# Fitting an antibody to a Clostridium DUF1540 protein

How does an antibody hold a surface made mostly of loops, where aromatic rings sit among glutamates and lysines? The rings invite nonpolar cover, but the charges are costly to strip of water unless they find polar partners. That was the problem posed by this site on a DUF1540 domain-containing protein from Clostridium.

Target sequence: MAKLNCSVKNCTNNYDSYCCINEIKVVGAQASASEATCCENFQESEDAFTNNIQTPNINLSINCEATNCNHNSNCTCEADYVDINGAWAYECGETKCSSFSCK

Starting antibody Fv: VH: QVQLVQSGAEVKKPGSSVKVSCKASGGTFSNDFISWVRQAPGQGLEYLGYIYLGNGDTNYNEKFKGRVTITADKSTSTAYMELSSLRSEDTAVYYCARLIRDEELKSYSGLVWGQGTMVTVSS VL: DVVMTQSPLSLPVTLGQPASISCRSSQSLLVFNGNNFLNWFQQRPGQSPRRLIYKASNRASGVPDRFSGSGSGTDFTLKISRVEAEDVGVYYCMQMLYTPFTFGQGTKLEIK

Folding the sequences together gives this model.
């Protein structure tokens, strides 16, 4: 479980920089830097000013393909704090795990 | 053609608030971003924050520590920026900028700026 | 905050000659799909800024083809192949990946 800060405000799961799903997947199996990672769960919000109520998660489970990351243990992120960046993202490949730390 | 028209110049006293409007014409008002940027006289550009029109969520530059509030009204196609607890250092031209989603290019490739609103803070 | 550093800050150019402006980011602006979240803006005297380049190398609509952008990661360049009189103004780079979004200091282009 990690505390997540997500600046991808146009994601349907984003509420006040929290994520409203309790499990995400970071892709980038051969990543050697943050730019080779992204959040697979990104979906752009389409409903202007009308949303179903969602519960933001302070902590969530992070599955991670990036086995070169210091925080990765058996494809699970063990970092206490994770930053996801990518304001203006059009697709999931325009998001980034900024907490990636290469072994 | 997408255009952004801002409200007129304002003269304010220190400690007061200002609310600048930014009315969009042309195009649709959804799934775009509206950013606010300022420029003090003779200085460079400084980011204040944005609103995502798809869900109304905002991001603010922490430098302003809650003095900035950004809102939008879909029914009037108008975004607003309110800056409170004004100081003389807040004297600047305030710009809105609309980042426009382009489905064909699969990108936020369009960008339109408002004409700017001069806000002068003096006693 | 991500620091954007432009060079030079003042750029006198003879009409018809090329110009080049450098921008360096304190963090990589490259993302998974290969895009770089770096923009170039032009501000003519007395006018609002105008975007020239988005995503490091894409020319915005209506921008003359004498303007081009290149670079990736942390190092970016704006080039003007032949400077014209209407190119006078201040040029800014801006990163749009990490909040708060940040601008370079600006490069003032003048005709000498």
């Amino acid at each position: 479980m990690a505390k997540l800060n997500c600046s991808v405000k146009n994601c349907t799961n984003n509420y006040d920089s929290y994520c409203c799903i309790n499990e995400i997947k970071v892709v980038g199996a051969q990543a050697s830097a943050s730019e080779a990672t992204c959040c697979e769960n990104f979906q752009e919000s389409e409903d202007a000013f009308t949303n179903n109520i969602q519960t933001p998660n302070i902590n969530l489970s992070i599955n991670c393909e990036a086995t070169n990351c210091n925080h990765n243990s058996n494809c699970t992120c063990e970092a206490d704090y994770v930053d996801i960046n990518g304001a203006w993202a059009y697709e999931c490949g325009e998001t980034k795990c900024s907490s990636f730390s290469c072994k | 053609q997408v255009q952004l028209v801002q409200s007129g110049a304002e003269v304010k006293k220190p400690g007061s608030s200002v609310k600048v409007s930014c009315k969009a014409s042309g195009g649709t008002f959804s799934n775009d971003f509206i950013s606010w940027v300022r420029q003090a006289p003779g200085q460079g550009l400084e980011y204040l924050g944005y609103i995502y029109l798809g869900n109304g969520d905002t991001n603010y530059n922490e430098k302003f520590k809650g003095r900035v509030t950004i809102t939008a009204d879909k029914s009037t196609s108008t975004a607003y920026m309110e800056l409170s607890s004004l100081r003389s250092e807040d004297t600047a031209v305030y710009y809105c900028a609309r980042l426009i989603r382009d489905e064909e290019l699969k990108s936020y490739s369009g960008l339109v700026w408002g004409q700017g609103t001069m806000v002068t803070v003096s006693s | 905050d991500v620091v954007m550093t432009q060079s030079p800050l003042s750029l006198p150019v003879t009409l018809g000659q090329p110009a080049s402006i450098s921008c360096r980011s304190s963090q990589s602006l490259l993302v998974f799909n290969g895009n770089n979240f770096l923009n170039w803006f032009q501000q003519r005297p007395g006018q609002s800024p105008r975007r020239l380049i988005y995503k490091a190398s894409n020319r915005a609509s209506g921008v003359p083809d004498r303007f081009s952008g290149s670079g990736s990661g942390t190092d970016f360049t704006l080039k003007i192949s032949r400077v014209e009189a209407e190119d006078v103004g201040v040029y800014y780079c801006m990163q749009m990946l990490y909040t708060p979004f940040t601008f370079g200091q600006g490069t003032k282009l003048e005709i000498k």

All structures and binding effects here were predicted by computation, and none was measured. Antibody residues are labelled VH or VL and numbered sequentially along each chain. Each mutant was compared with the working design, the best one up to that point.

## 1. VH Leu99 and VL Phe37

Valine in place of VH Leu99, with tyrosine in place of VL Phe37, gave a poorer predicted binder. Both original side chains lay against target Trp88. Valine kept that contact, but tyrosine gave it up and hydrogen-bonded to the target backbone at Ala87 and Glu94. Reduced cover of the indole may have been the cost, though neither substitution was tested alone.

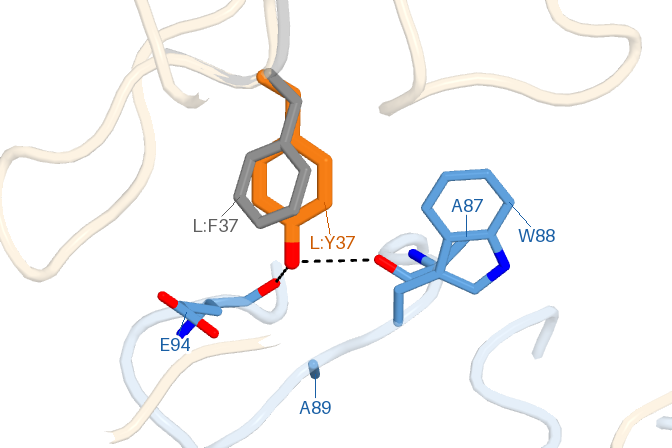
Tyrosine (orange) in place of VL Phe37 (gray), with target Ala87, Trp88, Ala89 and Glu94 (blue). Dashes in these pictures mark polar contacts in a single prediction; the text counts only contacts that most of the models share.

## 2. VL Asn33

Tyrosine in place of VL Asn33 was predicted to be severely damaging. The asparagine had nestled against target Gly93, pairing backbones with it and hydrogen-bonding to Glu91 and Glu94. The mutant could not be placed reliably; a bulky ring probably did not fit this compact polar network.

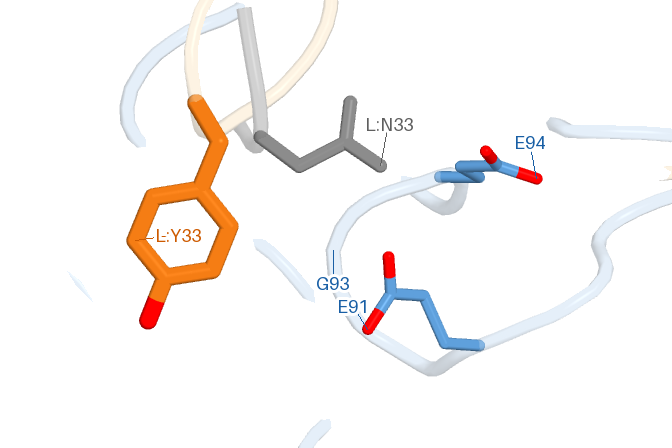
Tyrosine in place of VL Asn33, with target Glu91, Gly93 and Glu94.

## 3. VH Asp57 and VL Leu97

Valine in place of VH Asp57 and aspartate in place of VL Leu97 left predicted binding about the same. Valine still touched target Lys9 but lost the salt bridge, while the new aspartate turned a packing contact with target Lys96 into one. The effects may have cancelled, and neither substitution was kept.

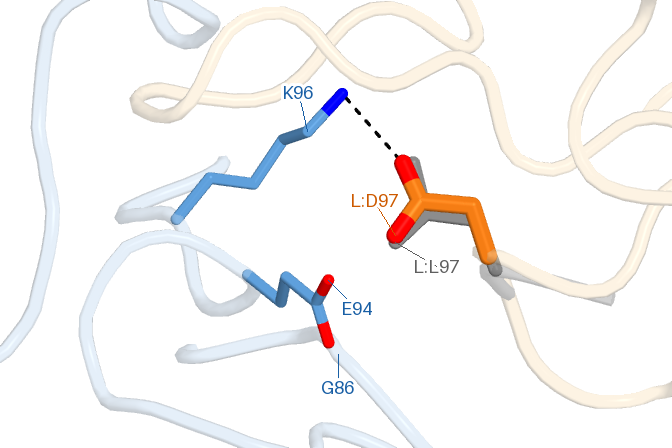
Aspartate in place of VL Leu97, with target Gly86, Glu94 and Lys96.

## 4. VH Tyr108 and VL Phe101

Glutamate in place of VH Tyr108, with tryptophan in place of VL Phe101, was expected to reduce affinity sharply. The tyrosine had hydrogen-bonded to target Glu44 and leaned on Trp88 and Tyr90; the phenylalanine had met target Ala87 and Trp88. No dependable complex emerged, leaving charge repulsion and crowding as plausible causes.

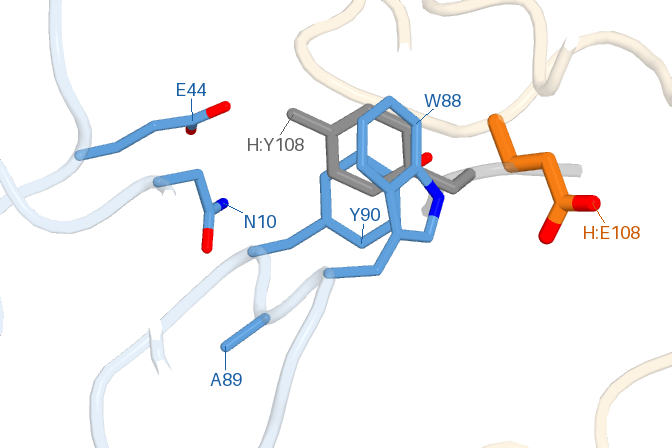
Glutamate in place of VH Tyr108, with target Glu44, Trp88 and Tyr90.

## 5. VH Ser30

Tyrosine in place of VH Ser30 was predicted to be tolerated, without benefit. This CDR-H1 serine had only grazed target Ala48, whereas the ring reached Asp47. That contact apparently added little, and the starting antibody remained the working design.

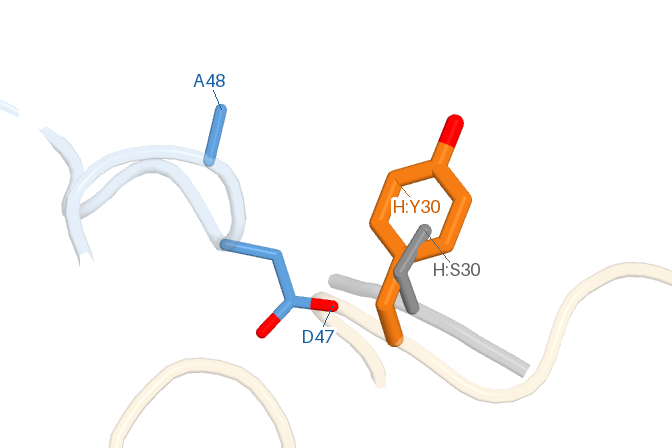
Tyrosine in place of VH Ser30, with target Asp47 and Ala48.

## 6. VL Phe32

Leucine in place of VL Phe32 was computed to be neutral and was not retained. The smaller CDR-L1 side chain lost target Val27 and Thr37 but still met Ala36, Cys38 and Gly93. Its backbone hydrogen bonds to target Glu35 and Gly93 survived, perhaps explaining why the ring was dispensable.

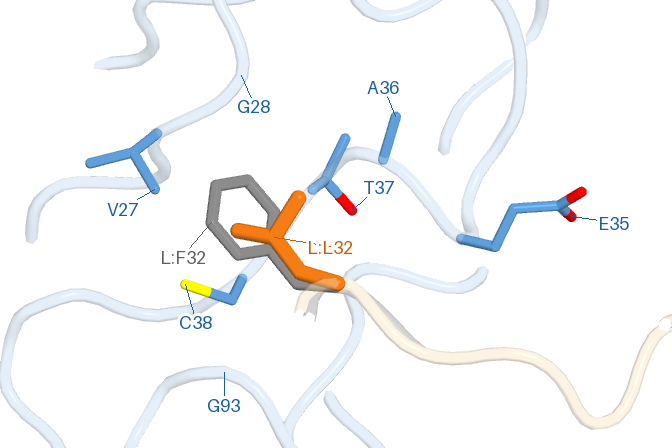
Leucine in place of VL Phe32, with target Val27, Glu35 to Cys38, and Gly93.

## 7. VH Asn31

Arginine in place of VH Asn31 produced a better predicted binder, which became the working design. The asparagine had scarcely reached target Ser45 and Glu46. Arginine formed a salt bridge with Glu44, hydrogen-bonded to the Ser45 backbone and rested on Asp47, while VH Tyr50 gained contact with target Trp88. Length and positive charge likely suited this acidic loop.

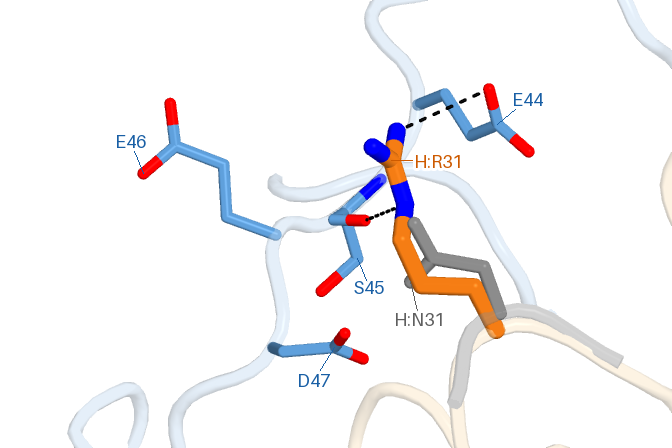
Arginine in place of VH Asn31, with target Glu44, Ser45, Glu46 and Asp47.

## 8. VH Leu99 and VH Arg101

With lysine in place of VH Leu99 and phenylalanine in place of VH Arg101, predicted binding was far weaker. In CDR-H3, the leucine had covered target Trp88, and the arginine had made a salt bridge to Glu44 and a hydrogen bond to Tyr90. The mutant's geometry was uncertain, but burying a new charge or removing a paired one could each have hurt.

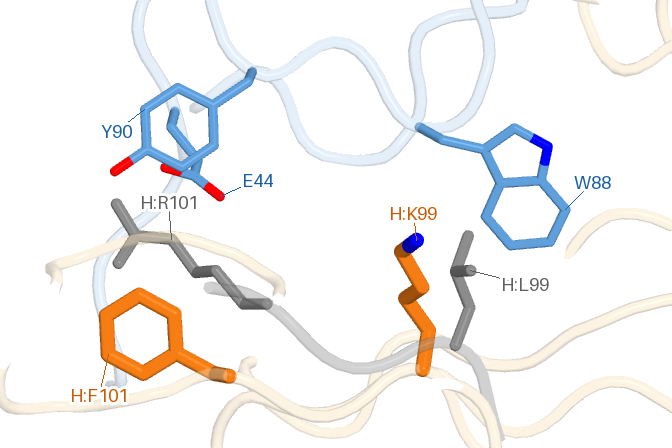
Lysine in place of VH Leu99 and phenylalanine in place of VH Arg101, overlaid on the earlier design's pose, with target Glu44, Trp88 and Tyr90.

## 9. VL Met96 and VL Thr99

Serine in place of VL Met96, together with aspartate in place of VL Thr99, was computed to be unfavorable. Serine still touched target Trp88 but lacked methionine's backbone hydrogen bond to it. VL Met94 gained contact with that tryptophan and VH Tyr50 lost it. Aspartate, like threonine, merely brushed target Ser7. Neither substitution could be blamed alone.

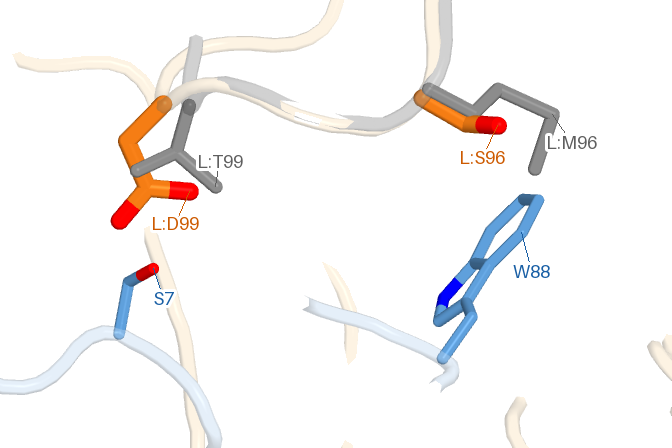
Serine in place of VL Met96 and aspartate in place of VL Thr99, with target Ser7 and Trp88.

## 10. VH Asp57 and VL Phe101

Asparagine in place of VH Asp57 and leucine in place of VL Phe101 were expected to enhance affinity, and both were carried forward. Asparagine exchanged the salt bridge to target Lys9 for hydrogen bonds to the backbone of Lys9 and Asn14; an amide can donate these where a carboxylate cannot. Leucine stayed on target Trp88 but released Ala87, which paired backbones with VL Leu97. Meanwhile, Trp88 lost its contact with VL Phe37 and its hydrogen bond to VL Met96. The gain belonged to the pair.

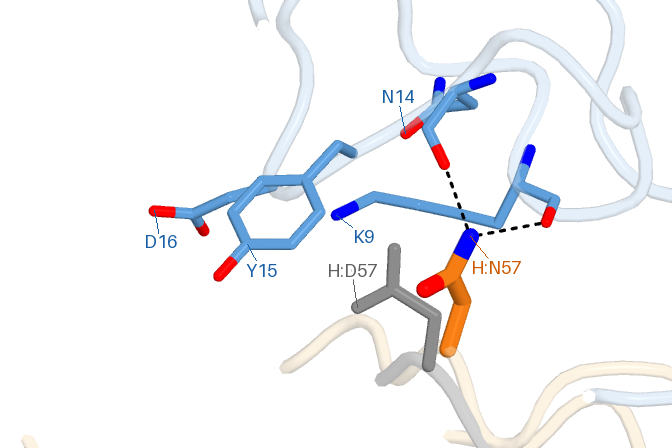
Asparagine in place of VH Asp57, with target Lys9, Asn14, Tyr15 and Asp16.

## 11. VH Ser35 and VL Asn35

Histidine in place of VH Ser35, with leucine in place of VL Asn35, made a much poorer predicted binder. Histidine pressed against target Trp88, which serine had hardly reached, and leucine replaced a hydrogen bond to target Glu94 with simple packing. Crowding the indole or depriving the carboxylate of a partner could have been responsible.

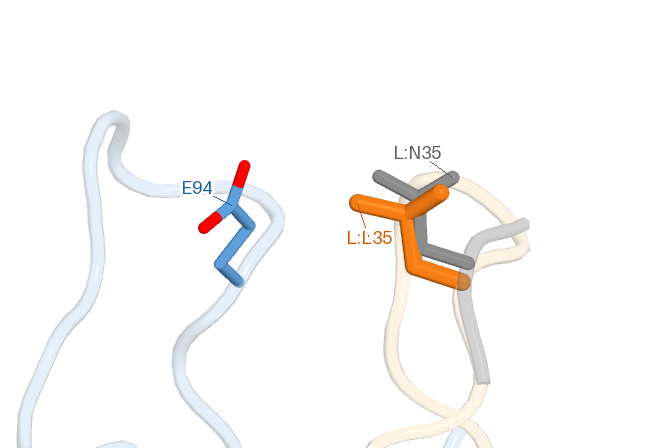
Leucine in place of VL Asn35, with target Glu94.

## 12. VL Phe32

Leucine in place of VL Phe32, now in the updated working design, left predicted affinity essentially unchanged. Contacts with target Val27 and Thr37 again disappeared. VL Val31 picked up target Gly93 and VL Leu97 paired backbones with Gly86, but the substitution was not adopted.

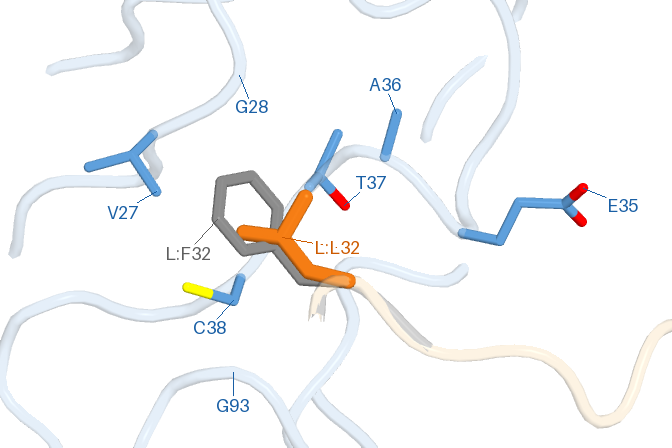
Leucine in place of VL Phe32, with target Val27, Glu35 to Cys38, and Gly93.

## 13. VL Met96

Serine in place of VL Met96, this time alone, was predicted to be advantageous and entered the working design. Both residues touched target Trp88, but with serine VL Phe37 returned to that ring, VH Tyr50 met target Ala87 and VH Asn59 met Lys9. The smaller side chain may have let its neighbours settle closer. Mutant 9 could have differed because of its added aspartate, or because its parent still had VL Phe101 and a backbone hydrogen bond to lose.

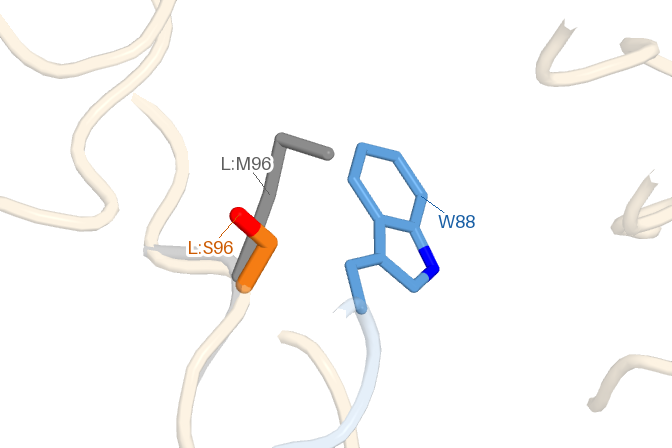
Serine in place of VL Met96, with target Trp88.

## 14. VH Thr58

Tryptophan in place of VH Thr58 made no appreciable difference to predicted binding and was set aside. This CDR-H2 position hydrogen-bonded to target Lys9 through its backbone before and after, so the side chain probably mattered little.

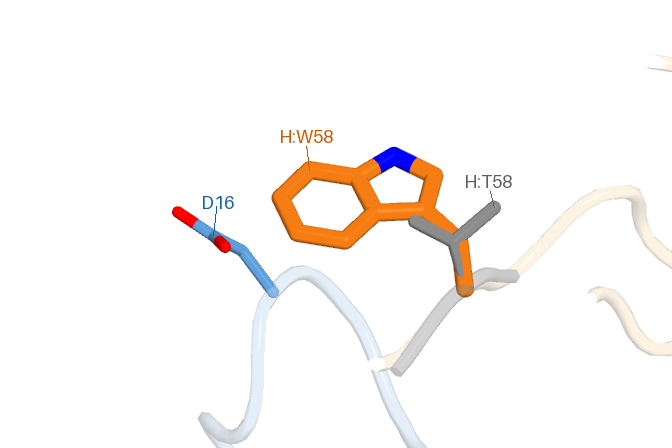
Tryptophan in place of VH Thr58, with target Asp16.

## 15. VL Phe32

Leucine in place of VL Phe32 was once more predicted to be tolerated, with no gain, and phenylalanine stayed. As before, leucine gave up target Val27 and Thr37 while preserving the remaining packing and the backbone pairing with Glu35 and Gly93.

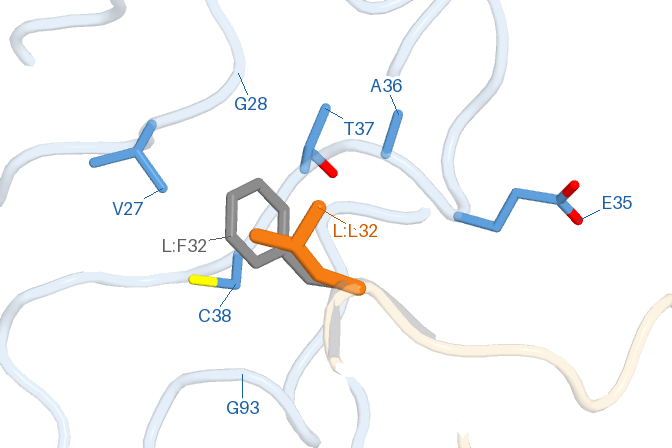
Leucine in place of VL Phe32, with target Val27, Glu35 to Cys38, and Gly93.

## What the target asked of a binder

Mutant 13 was the best overall, a far better predicted binder than the start, with a confidently modelled interface. It carried VH Arg31, VH Asn57, VL Ser96 and VL Leu101.

Final sequence: VH: QVQLVQSGAEVKKPGSSVKVSCKASGGTFSRDFISWVRQAPGQGLEYLGYIYLGNGNTNYNEKFKGRVTITADKSTSTAYMELSSLRSEDTAVYYCARLIRDEELKSYSGLVWGQGTMVTVSS VL: DVVMTQSPLSLPVTLGQPASISCRSSQSLLVFNGNNFLNWFQQRPGQSPRRLIYKASNRASGVPDRFSGSGSGTDFTLKISRVEAEDVGVYYCMQSLYTPLTFGQGTKLEIK

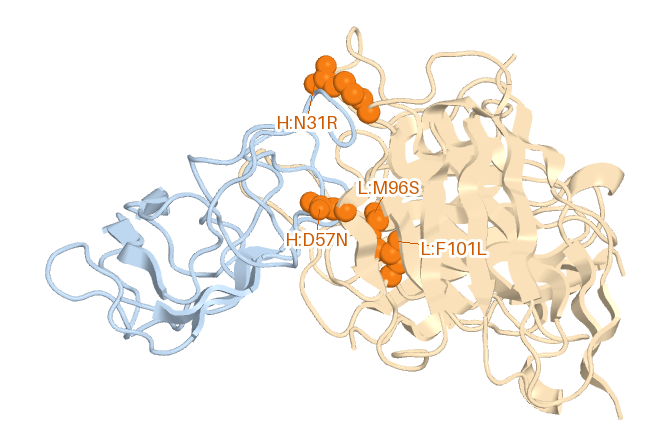
The final complex, with the target pale blue, the antibody pale orange and side chains that differ from the start as orange spheres.

The predictions favored uncharged, uncrowded packing around target Trp88, supplied by VH Phe33 and Leu99 and by VL Phe37, Met94, Ser96 and Leu101. They favored positive charges and hydrogen-bond donors at the target's acids: VH Arg31, Arg101 and Tyr108 at Glu44, and VL Asn33, Asn35 and Lys55 at Glu94. Near target Lys9, a neutral amide at VH position 57 served without a salt bridge. VL position 32 accepted either phenylalanine or leucine, and VH positions 30 and 58 took large rings without benefit.

The clearest single thing to avoid was a bulky ring at VL Asn33. Paired substitutions also cautioned, less specifically, against adding bulk or charge beside target Trp88 and against removing the partners of Glu44 and Glu94. Overall, the predictions favored a binder that enclosed the tryptophan without squeezing it and gave the flanking carboxylates polar partners.